Biochemist: The target is a BrnT family toxin from Nostocales: MLESVNGFDWDKGNSAKCWNRVSKEEIEYLFQQSGVLIAPDIKHSQDEDRYLAIGISSQQKYIFVAFTLRNKQDEILIRPISARYMRDTEVQKYGQNFPKT

The starting nanobody, numbered sequentially, is: QVQLVESGGGLVQPGGSLRLSCVASGFTFNVITTNWFRQAPGKEREFVAGVDYVADKTYYADSVKGRFTVSRDDAKNTVYLQMNSLKPEDTGVYYCKRFQVPGGGSLWGQGTQVTVSS

A model of the two together, with the target as the first chain:
């Protein structure tokens, strides 16, 4: 568990965009949950594979995180690209596909 | 913890074949990739081939396309690398590397030696 604390690729290119909408801590918490849903991001997988992570944040809200993987120094890191809370309509529409709170 | 063990290496003549195995033990969750890398003495570790479990796709370095095939057996938590038409430049220690969530980070095996020599 704790050995993965530095498993993320954050820099100026992605941090402000993500953290203005969903905090760094909430994004990282999502990837530590066994109930996280991981799906391909078909629309954006032409140049590199992109994925969607969907689940519940530490604040008990559903969030989407688009991410890719980066190889750095013999490590594979999660690089979040965008993050947002799910809208109420999305939660109602897709909520039956997620674990209950 | 998850542990990876590679096996199936050995000495083979040019043109020969070997099949490597990468067996994972321990708790598994959302596995995203398992990739094969190789390292020759004095050189950097390089990507060889891999599988993306989420996209259900396989990927190959240009140097091995058409000669190597990666496959998986999810019931055994095993990924295979079938290496055909082996060349002396394929010589090196072969490692598998797995990425899963939760758990984070990369998991490496200890490696298996492949030697292609006449």
């Amino acid at each position: 568990m704790l050995e993965s604390v530095n498993g993320f690729d954050w820099d100026k290119g992605n941090s402000a965009k993500c953290w203005n909408r969903v905090s760094k801590e909430e994004i990282e918490y999502l990837f530590q949950q066994s109930g996280v849903l991981i799906a391909p991001d078909i629309k954006h997988s032409q140049d590199e594979d992109r994925y969607l992570a969907i689940g519940i944040s530490s604040q008990q809200k559903y969030i989407f995180v688009a991410f890719t993987l980066r190889n750095k120094q013999d490590e594979i890191l999660i690089r979040p690209i965008s993050a947002r809370y799910m809208r109420d309509t999305e939660v109602q529409k897709y909520g039956q596909n997620f674990p209950k709170t | 913890q998850v542990q990876l063990v590679e096996s199936g290496g050995g000495l083979v003549q040019p043109g020969g074949s070997l099949r490597l195995s990468c067996v994972a033990s321990g708790f598994t969750f959302n596995v995203i990739t398992t990739n094969w890398f190789r390292q020759a003495p004095g050189k950097e570790r390089e990507f060889v081939a891999g599988v993306d479990y989420v996209a259900d796709k396989t990927y190959y370095a240009d140097s091995v396309k058409g000669r190597f095939t990666v496959s998986r057996d999810d019931a055994k938590n095993t990924v295979y690398l079938q290496m055909n038409s082996l060349k002396p430049e394929d010589t090196g220690v072969y490692y598998c590397k797995r990425f899963q969530v939760p758990g984070g980070g990369s998991l490496w095996g200890q490696g298996t030696q492949v030697t292609v020599s006449s």

Nothing here has been assayed; all structures and effects on binding are predictions.

I can only pay for improvements. Does K to A at position 97 of the binder, with P to N at 102, qualify?

Structural biologist: It doesn't; predicted binding drops sharply. In CDR3, K97 hydrogen-bonds to the backbone of target D74, and P102 rests on target Q32, Q33 and S34. Alanine lacks lysine's reach and asparagine lacks proline's rigidity, so either could explain why no reliable binding mode emerges.

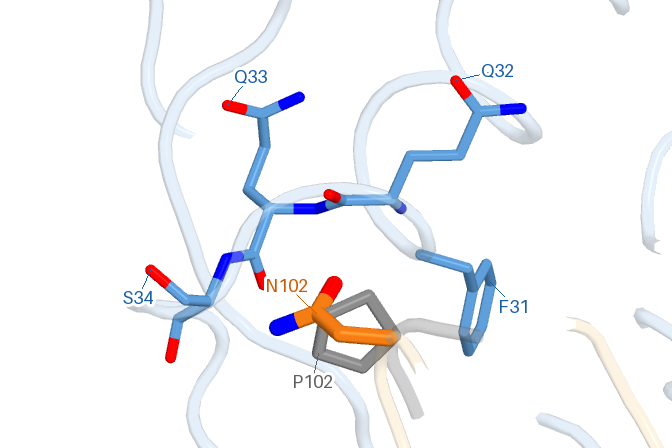
P to N at 102, overlaid on the starting pose near target F31 to S34, with the old side chain gray, the new orange and the target blue. In every panel, a dashed line is a polar contact in that particular model; the text follows the consensus of the predictions, so the two can differ.

Biochemist: Does T to L at position 33 make the binder less sticky?

Structural biologist: No, it is predicted to be much stickier. In CDR1, threonine only grazes target L69 and I76, whereas leucine sits against L69. That hydrophobic fit apparently outweighs losing binder W108's hydrogen bond to the backbone of target D74. This becomes the baseline.

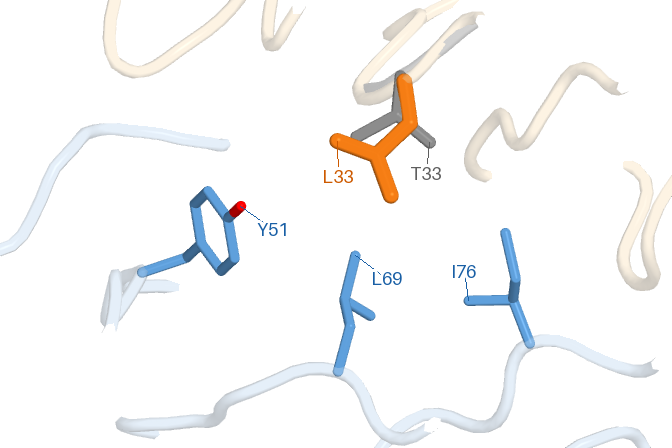
T to L at 33, with target Y51, L69 and I76.

Biochemist: Weaker or stronger: L to N at position 33 with Y to D at 59?

Structural biologist: Far weaker, as modelled, with no dependable pose. Asparagine puts a polar group by target L69. In CDR2, aspartate replaces a hydrogen bond to target D49 with a potentially repulsive charge. Both may hurt.

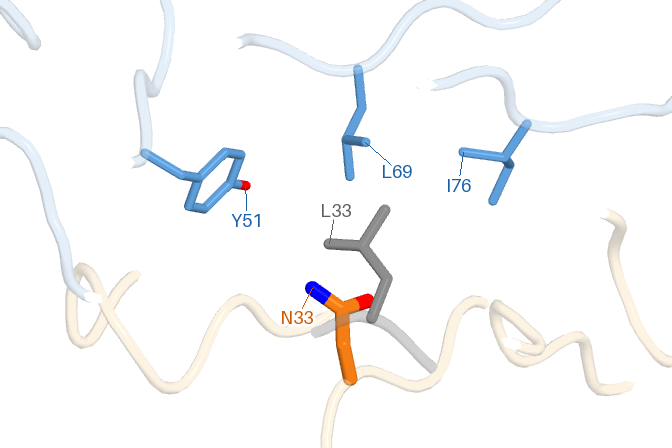
L to N at 33, overlaid on the baseline pose near target Y51, L69 and I76.

Biochemist: Is L to S at position 33, with P to R at 102, worth funding?

Structural biologist: No; computed binding falls steeply, and the binder's placement is uncertain. Serine is probably too small and polar for target L69, while arginine replaces the compact ring lying on target Q32 to S34.

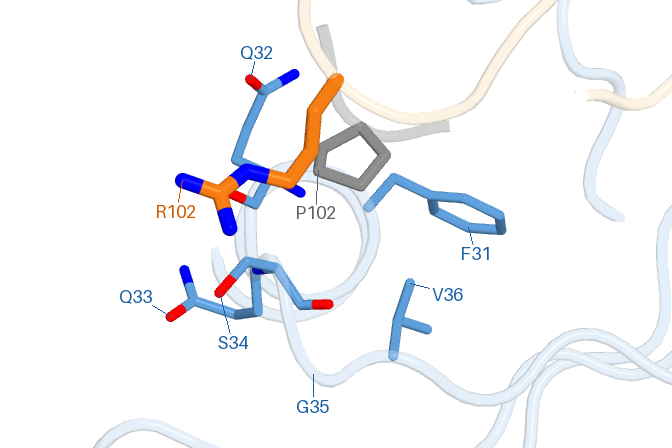
P to R at 102, overlaid on the baseline pose near target F31 to V36.

Biochemist: Do we lose stickiness with N to S at position 30 and L to M at 33?

Structural biologist: Yes, a great deal in the prediction, which finds no convincing pose. N30, in CDR1, hydrogen-bonds to the backbone of target V36 and touches I38; serine may fall short. Methionine stays hydrophobic but lacks leucine's branched shape. I can't separate their effects.

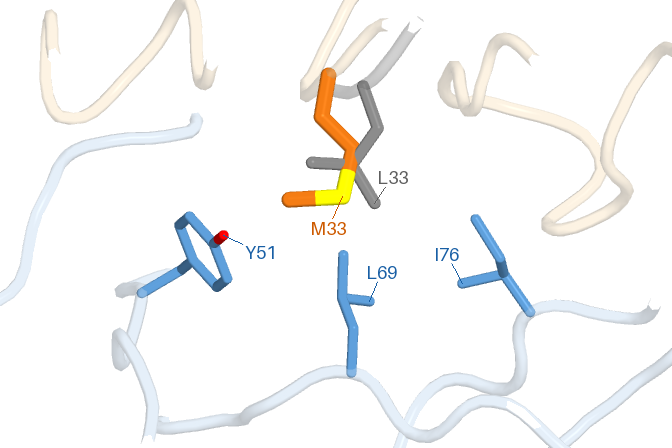
L to M at 33, with target Y51, L69 and I76.

Biochemist: Weaker or stronger: V to I at position 54 with P to F at 102?

Structural biologist: Much weaker by prediction, without a trustworthy pose. V54, in CDR2, nestles among target I38, A39, P40 and Y51, where extra bulk may not fit. Phenylalanine also enlarges the residue facing target Q32 to S34 and frees its backbone.

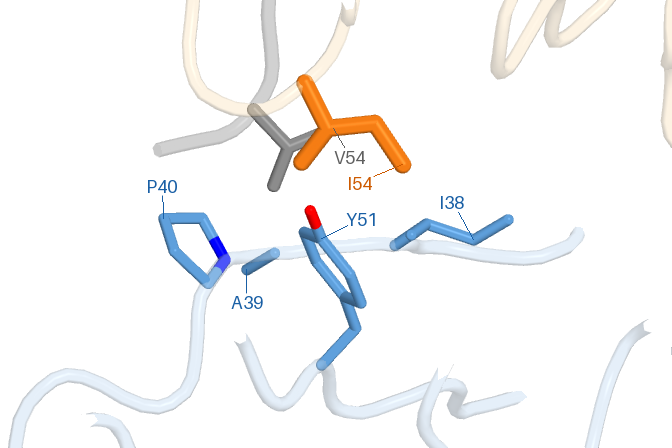
V to I at 54, with target I38, A39, P40 and Y51.

Biochemist: Does N to D at position 30, with S to R at 106, make the cut?

Structural biologist: It doesn't; predicted binding plunges and the pose is unresolved. Aspartate cannot donate a hydrogen bond to target V36's backbone as asparagine can. In CDR3, arginine may be too large to preserve serine's bond to the backbone of target I76.

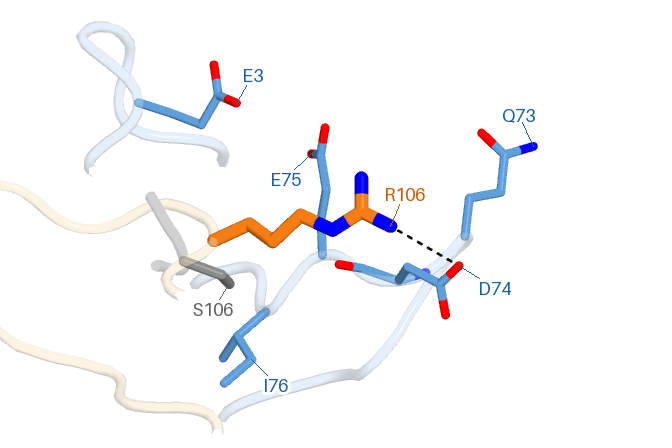
S to R at 106, with target E3 and Q73 to I76.

Biochemist: Is the binder less sticky with just F to L at position 99?

Structural biologist: Yes, far less in the model, with no credible pose. This CDR3 ring lies across target L69, I76 and I78. Leucine is hydrophobic too, so the patch seems to need phenylalanine's size or flat shape.

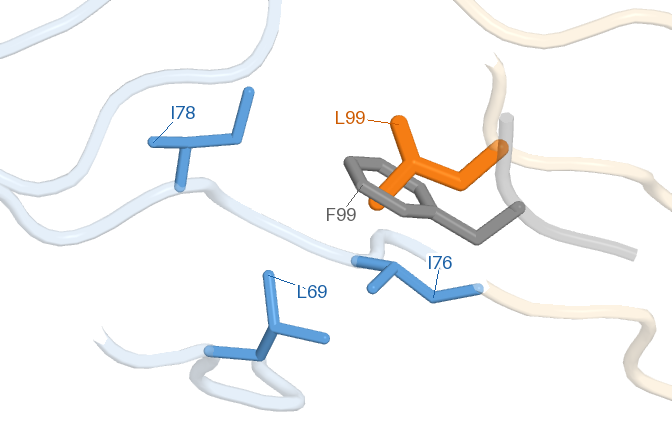
F to L at 99, with target L69, I76 and I78.

Biochemist: Weaker or stronger: S to I at position 106 alone?

Structural biologist: Predicted to be far weaker, with no settled placement. Serine hydrogen-bonds to target I76's backbone, and isoleucine adds bulk while removing the hydroxyl. A small polar residue seems to suit this spot.

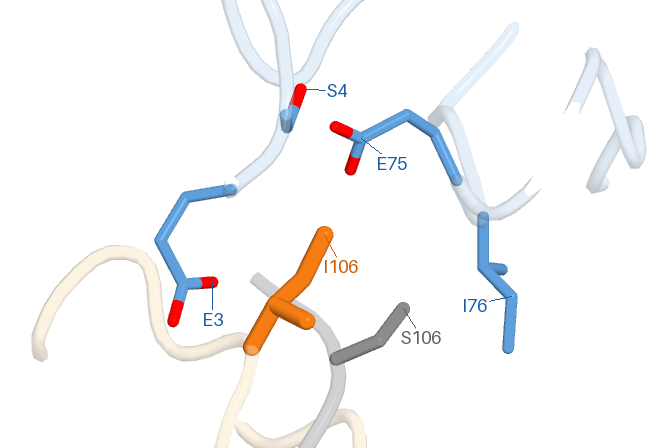
S to I at 106, with target E3, S4, E75 and I76.

Biochemist: Would A to R at position 55, with G to P at 104, earn its cost?

Structural biologist: It would; predicted binding goes up. In CDR2, alanine hardly reaches target D49. Arginine forms a salt bridge with it, though binder K57 loses its own, and also lies against target P40 and Y51. In CDR3, proline meets target S4 where glycine had no lasting contact, and may stiffen the loop. Either could help, and both join the baseline.

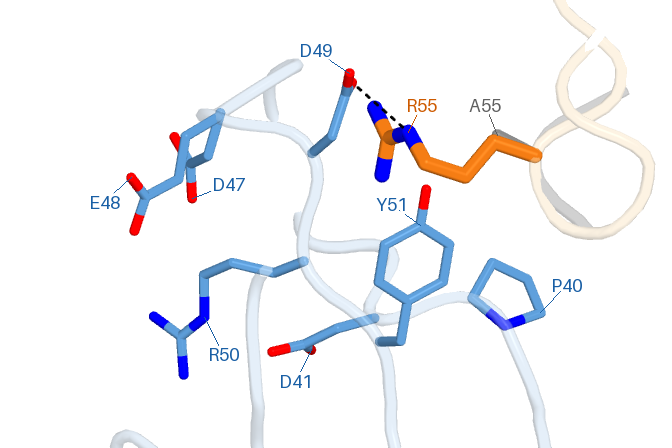
A to R at 55, with target P40, D41 and D47 to Y51.

Biochemist: Does stickiness drop with K to R at position 57 and G to R at 103?

Structural biologist: Yes, the model makes it less sticky. Position 57 loses its faint contact with target D49. R103 merely brushes target F31, giving up glycine's backbone hydrogen bond to N6. Binder Q100, P104 and S106 also lose contacts with target N6, S4 and I76, respectively, suggesting that CDR3 shifts.

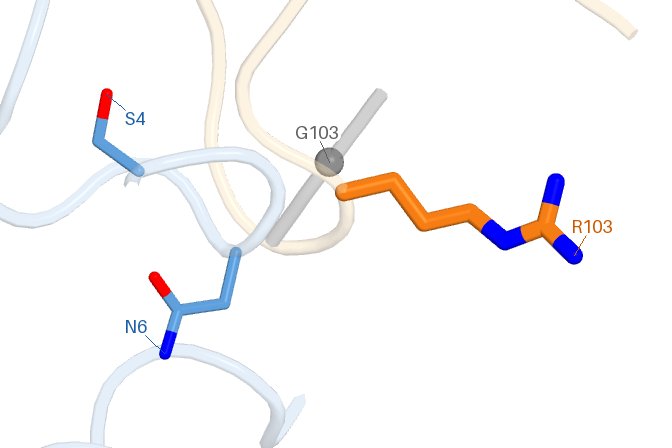
G to R at 103, with target S4 and N6.

Biochemist: Weaker or stronger: K to R at position 57 with K to I at 97?

Structural biologist: Much weaker as computed, and the pose is unreliable. K57 contributes little contact here, so I suspect position 97: isoleucine might still touch target I76, but its side chain cannot hydrogen-bond to D74's backbone. The pairing leaves that unproven.

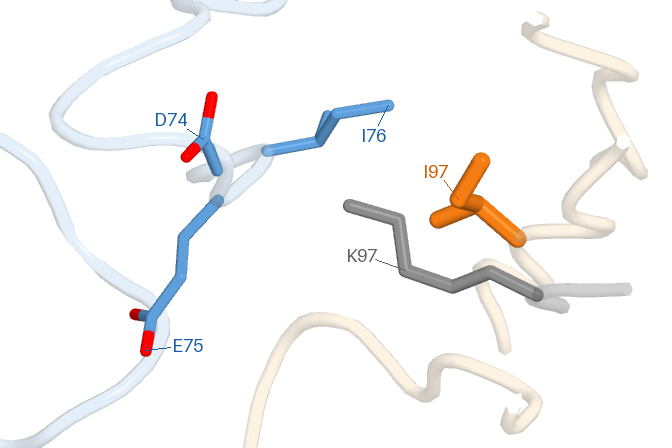
K to I at 97, with target D74, E75 and I76.

Biochemist: Should I spend on N to L at position 30 with G to E at 103?

Structural biologist: No; expected binding falls a long way, with no clear pose. Leucine lacks the amide that bonds to target V36's backbone. Glutamate adds bulk and charge where glycine's backbone meets target N6.

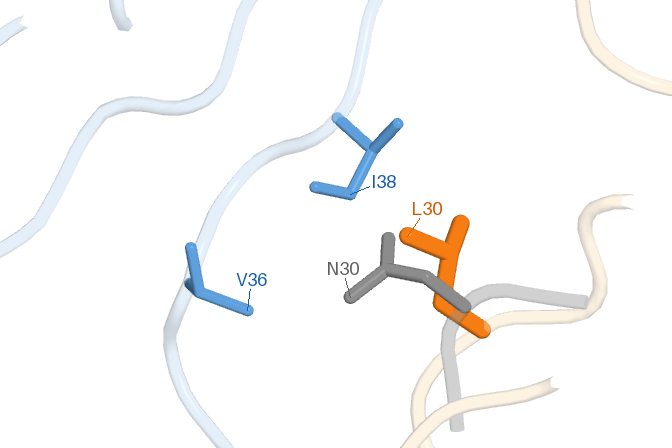
N to L at 30, overlaid on the baseline pose near target V36 and I38.

Biochemist: Is it less sticky with D to A at position 52 and G to R at 103?

Structural biologist: Yes, predicted to be far less, and it can't be placed reliably. D52, in CDR2, sits near the like charge of target D49, but also touches and hydrogen-bonds to target Y51. Alanine removes that bond along with the repulsion. Since R103 may disturb CDR3, the blame stays unassigned.

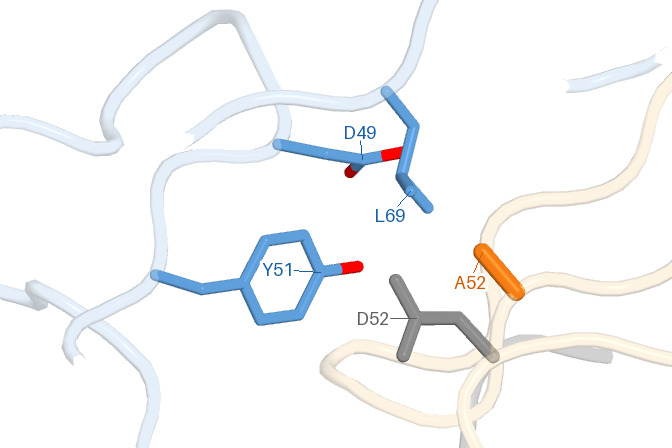
D to A at 52, with target D49, Y51 and L69.

Biochemist: Weaker or stronger: Y to I at position 59 with P to T at 104?

Structural biologist: Weaker, in the prediction. Isoleucine loses tyrosine's hydrogen bond to target D49, and threonine loses proline's contact with target S4. Neither finds a stable replacement.

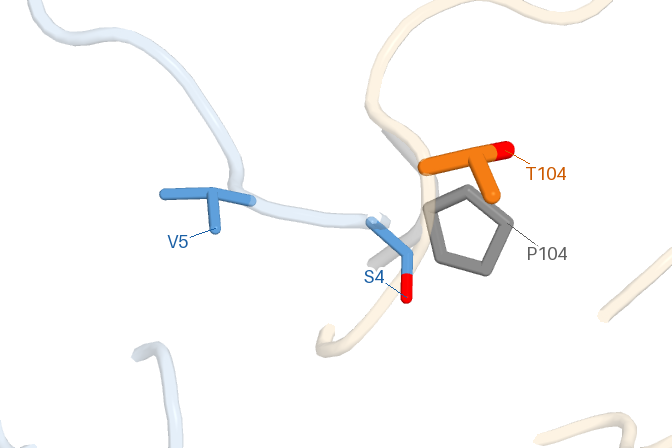
P to T at 104, with target S4 and V5.

Biochemist: Does K to H at position 97, with V to M at 101, qualify for the budget?

Structural biologist: It doesn't; modelled binding drops heavily, leaving no believable pose. Histidine may be too short to reach target D74's backbone, and methionine may fit against target F31 less neatly than CDR3's compact valine.

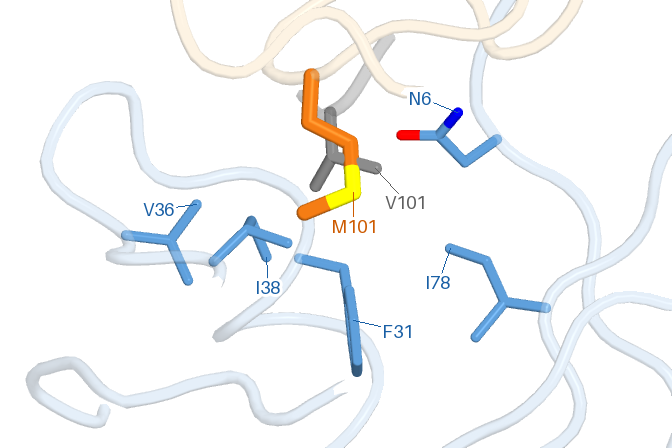
V to M at 101, overlaid on the baseline pose near target N6, F31, V36, I38 and I78.

Biochemist: Do D to N at position 56 and G to S at 105 cost us stickiness?

Structural biologist: No, predicted stickiness rises. In CDR3, G105 only skims target S4 to N6. Serine hydrogen-bonds to the backbones of target G7 and I76, pairs its own backbone with I76, and touches E75. Binder G103 gains a backbone-to-backbone bond with target N6, while S106 switches its bond from target I76 to D74.

Position 56, in CDR2, has no persistent contact either way. Serine looks the likelier cause, though removing a negative charge could help too. Both enter the baseline.

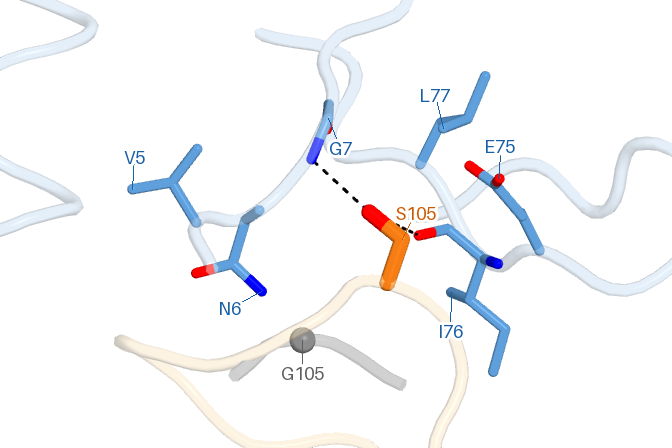
G to S at 105, with target V5 to G7 and E75 to L77.

Biochemist: Weaker or stronger: P to R at position 104 with S to D at 106?

Structural biologist: Far weaker, by prediction. Position 104 lets go of target S4, and 106 of target D74 and E75, whose charges may repel aspartate. Binder K97 also comes off target I76, and binder Q100 and G103 lose backbone bonds to target N6.

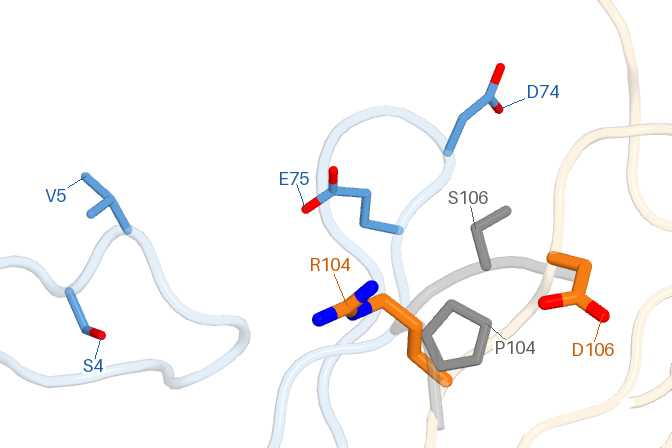
P to R at 104 and S to D at 106, with target S4, V5, D74 and E75.

Biochemist: Is S to Y at position 105 a good buy?

Structural biologist: No; computed binding goes down. Tyrosine reaches target F8, F31 and I78 but surrenders serine's bonds to G7 and I76. Binder S106 regains its bond to target I76, yet binder I32 leaves target F67, and Q100 and G103 lose bonds to target N6. The new hydrophobic contacts apparently don't repay those losses.

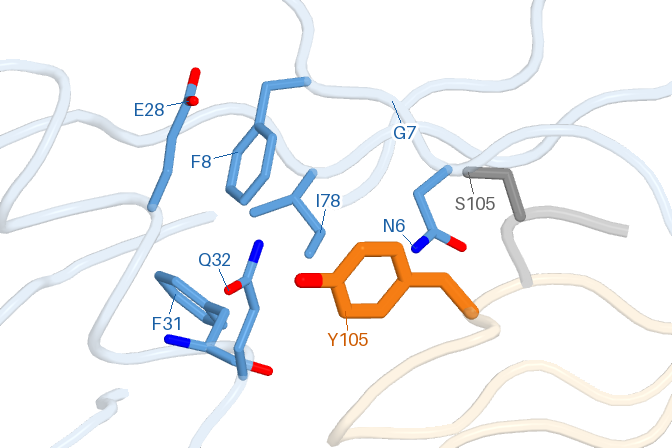
S to Y at 105, with target N6 to F8, E28, F31, Q32 and I78.

Biochemist: Which design comes out best overall?

Structural biologist: The one with leucine at 33, arginine at 55, asparagine at 56, proline at 104 and serine at 105. It is predicted to bind far better than the start, with a confidently modelled interface.

Its sequence is: QVQLVESGGGLVQPGGSLRLSCVASGFTFNVILTNWFRQAPGKEREFVAGVDYVRNKTYYADSVKGRFTVSRDDAKNTVYLQMNSLKPEDTGVYYCKRFQVPGPSSLWGQGTQVTVSS

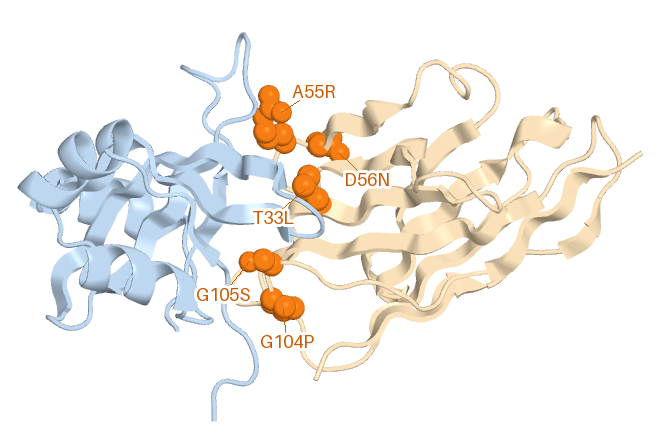
The final complex, with the target pale blue, the binder pale orange and the mutated side chains as orange spheres.

Biochemist: So what does this target want from a binder?

Structural biologist: The predictions favor well-fitted hydrophobic side chains over target L69, I76 and I78: leucine at binder position 33 and phenylalanine at 99, both supported by single mutations. Binder I32 and V54 cover target I38 and Y51, while V101 and P102 cover F31 to S34.

They also favor hydrogen bonds to the target's backbone, from binder N30, K97 and a compact G103, P104, S105, S106 stretch, whose proline rests on target S4. Around target D49 and Y51, they favor positive R55 and the hydrogen bonds of D52 and Y59; binder K57 also forms a salt bridge with D49 in the final model.

Avoid shrinking F99 or putting bulky residues at 105 or 106. Polar residues at 33, large ones at 103, and replacements for N30, K97 or P102 also look unfavorable, though that evidence comes only from paired mutations.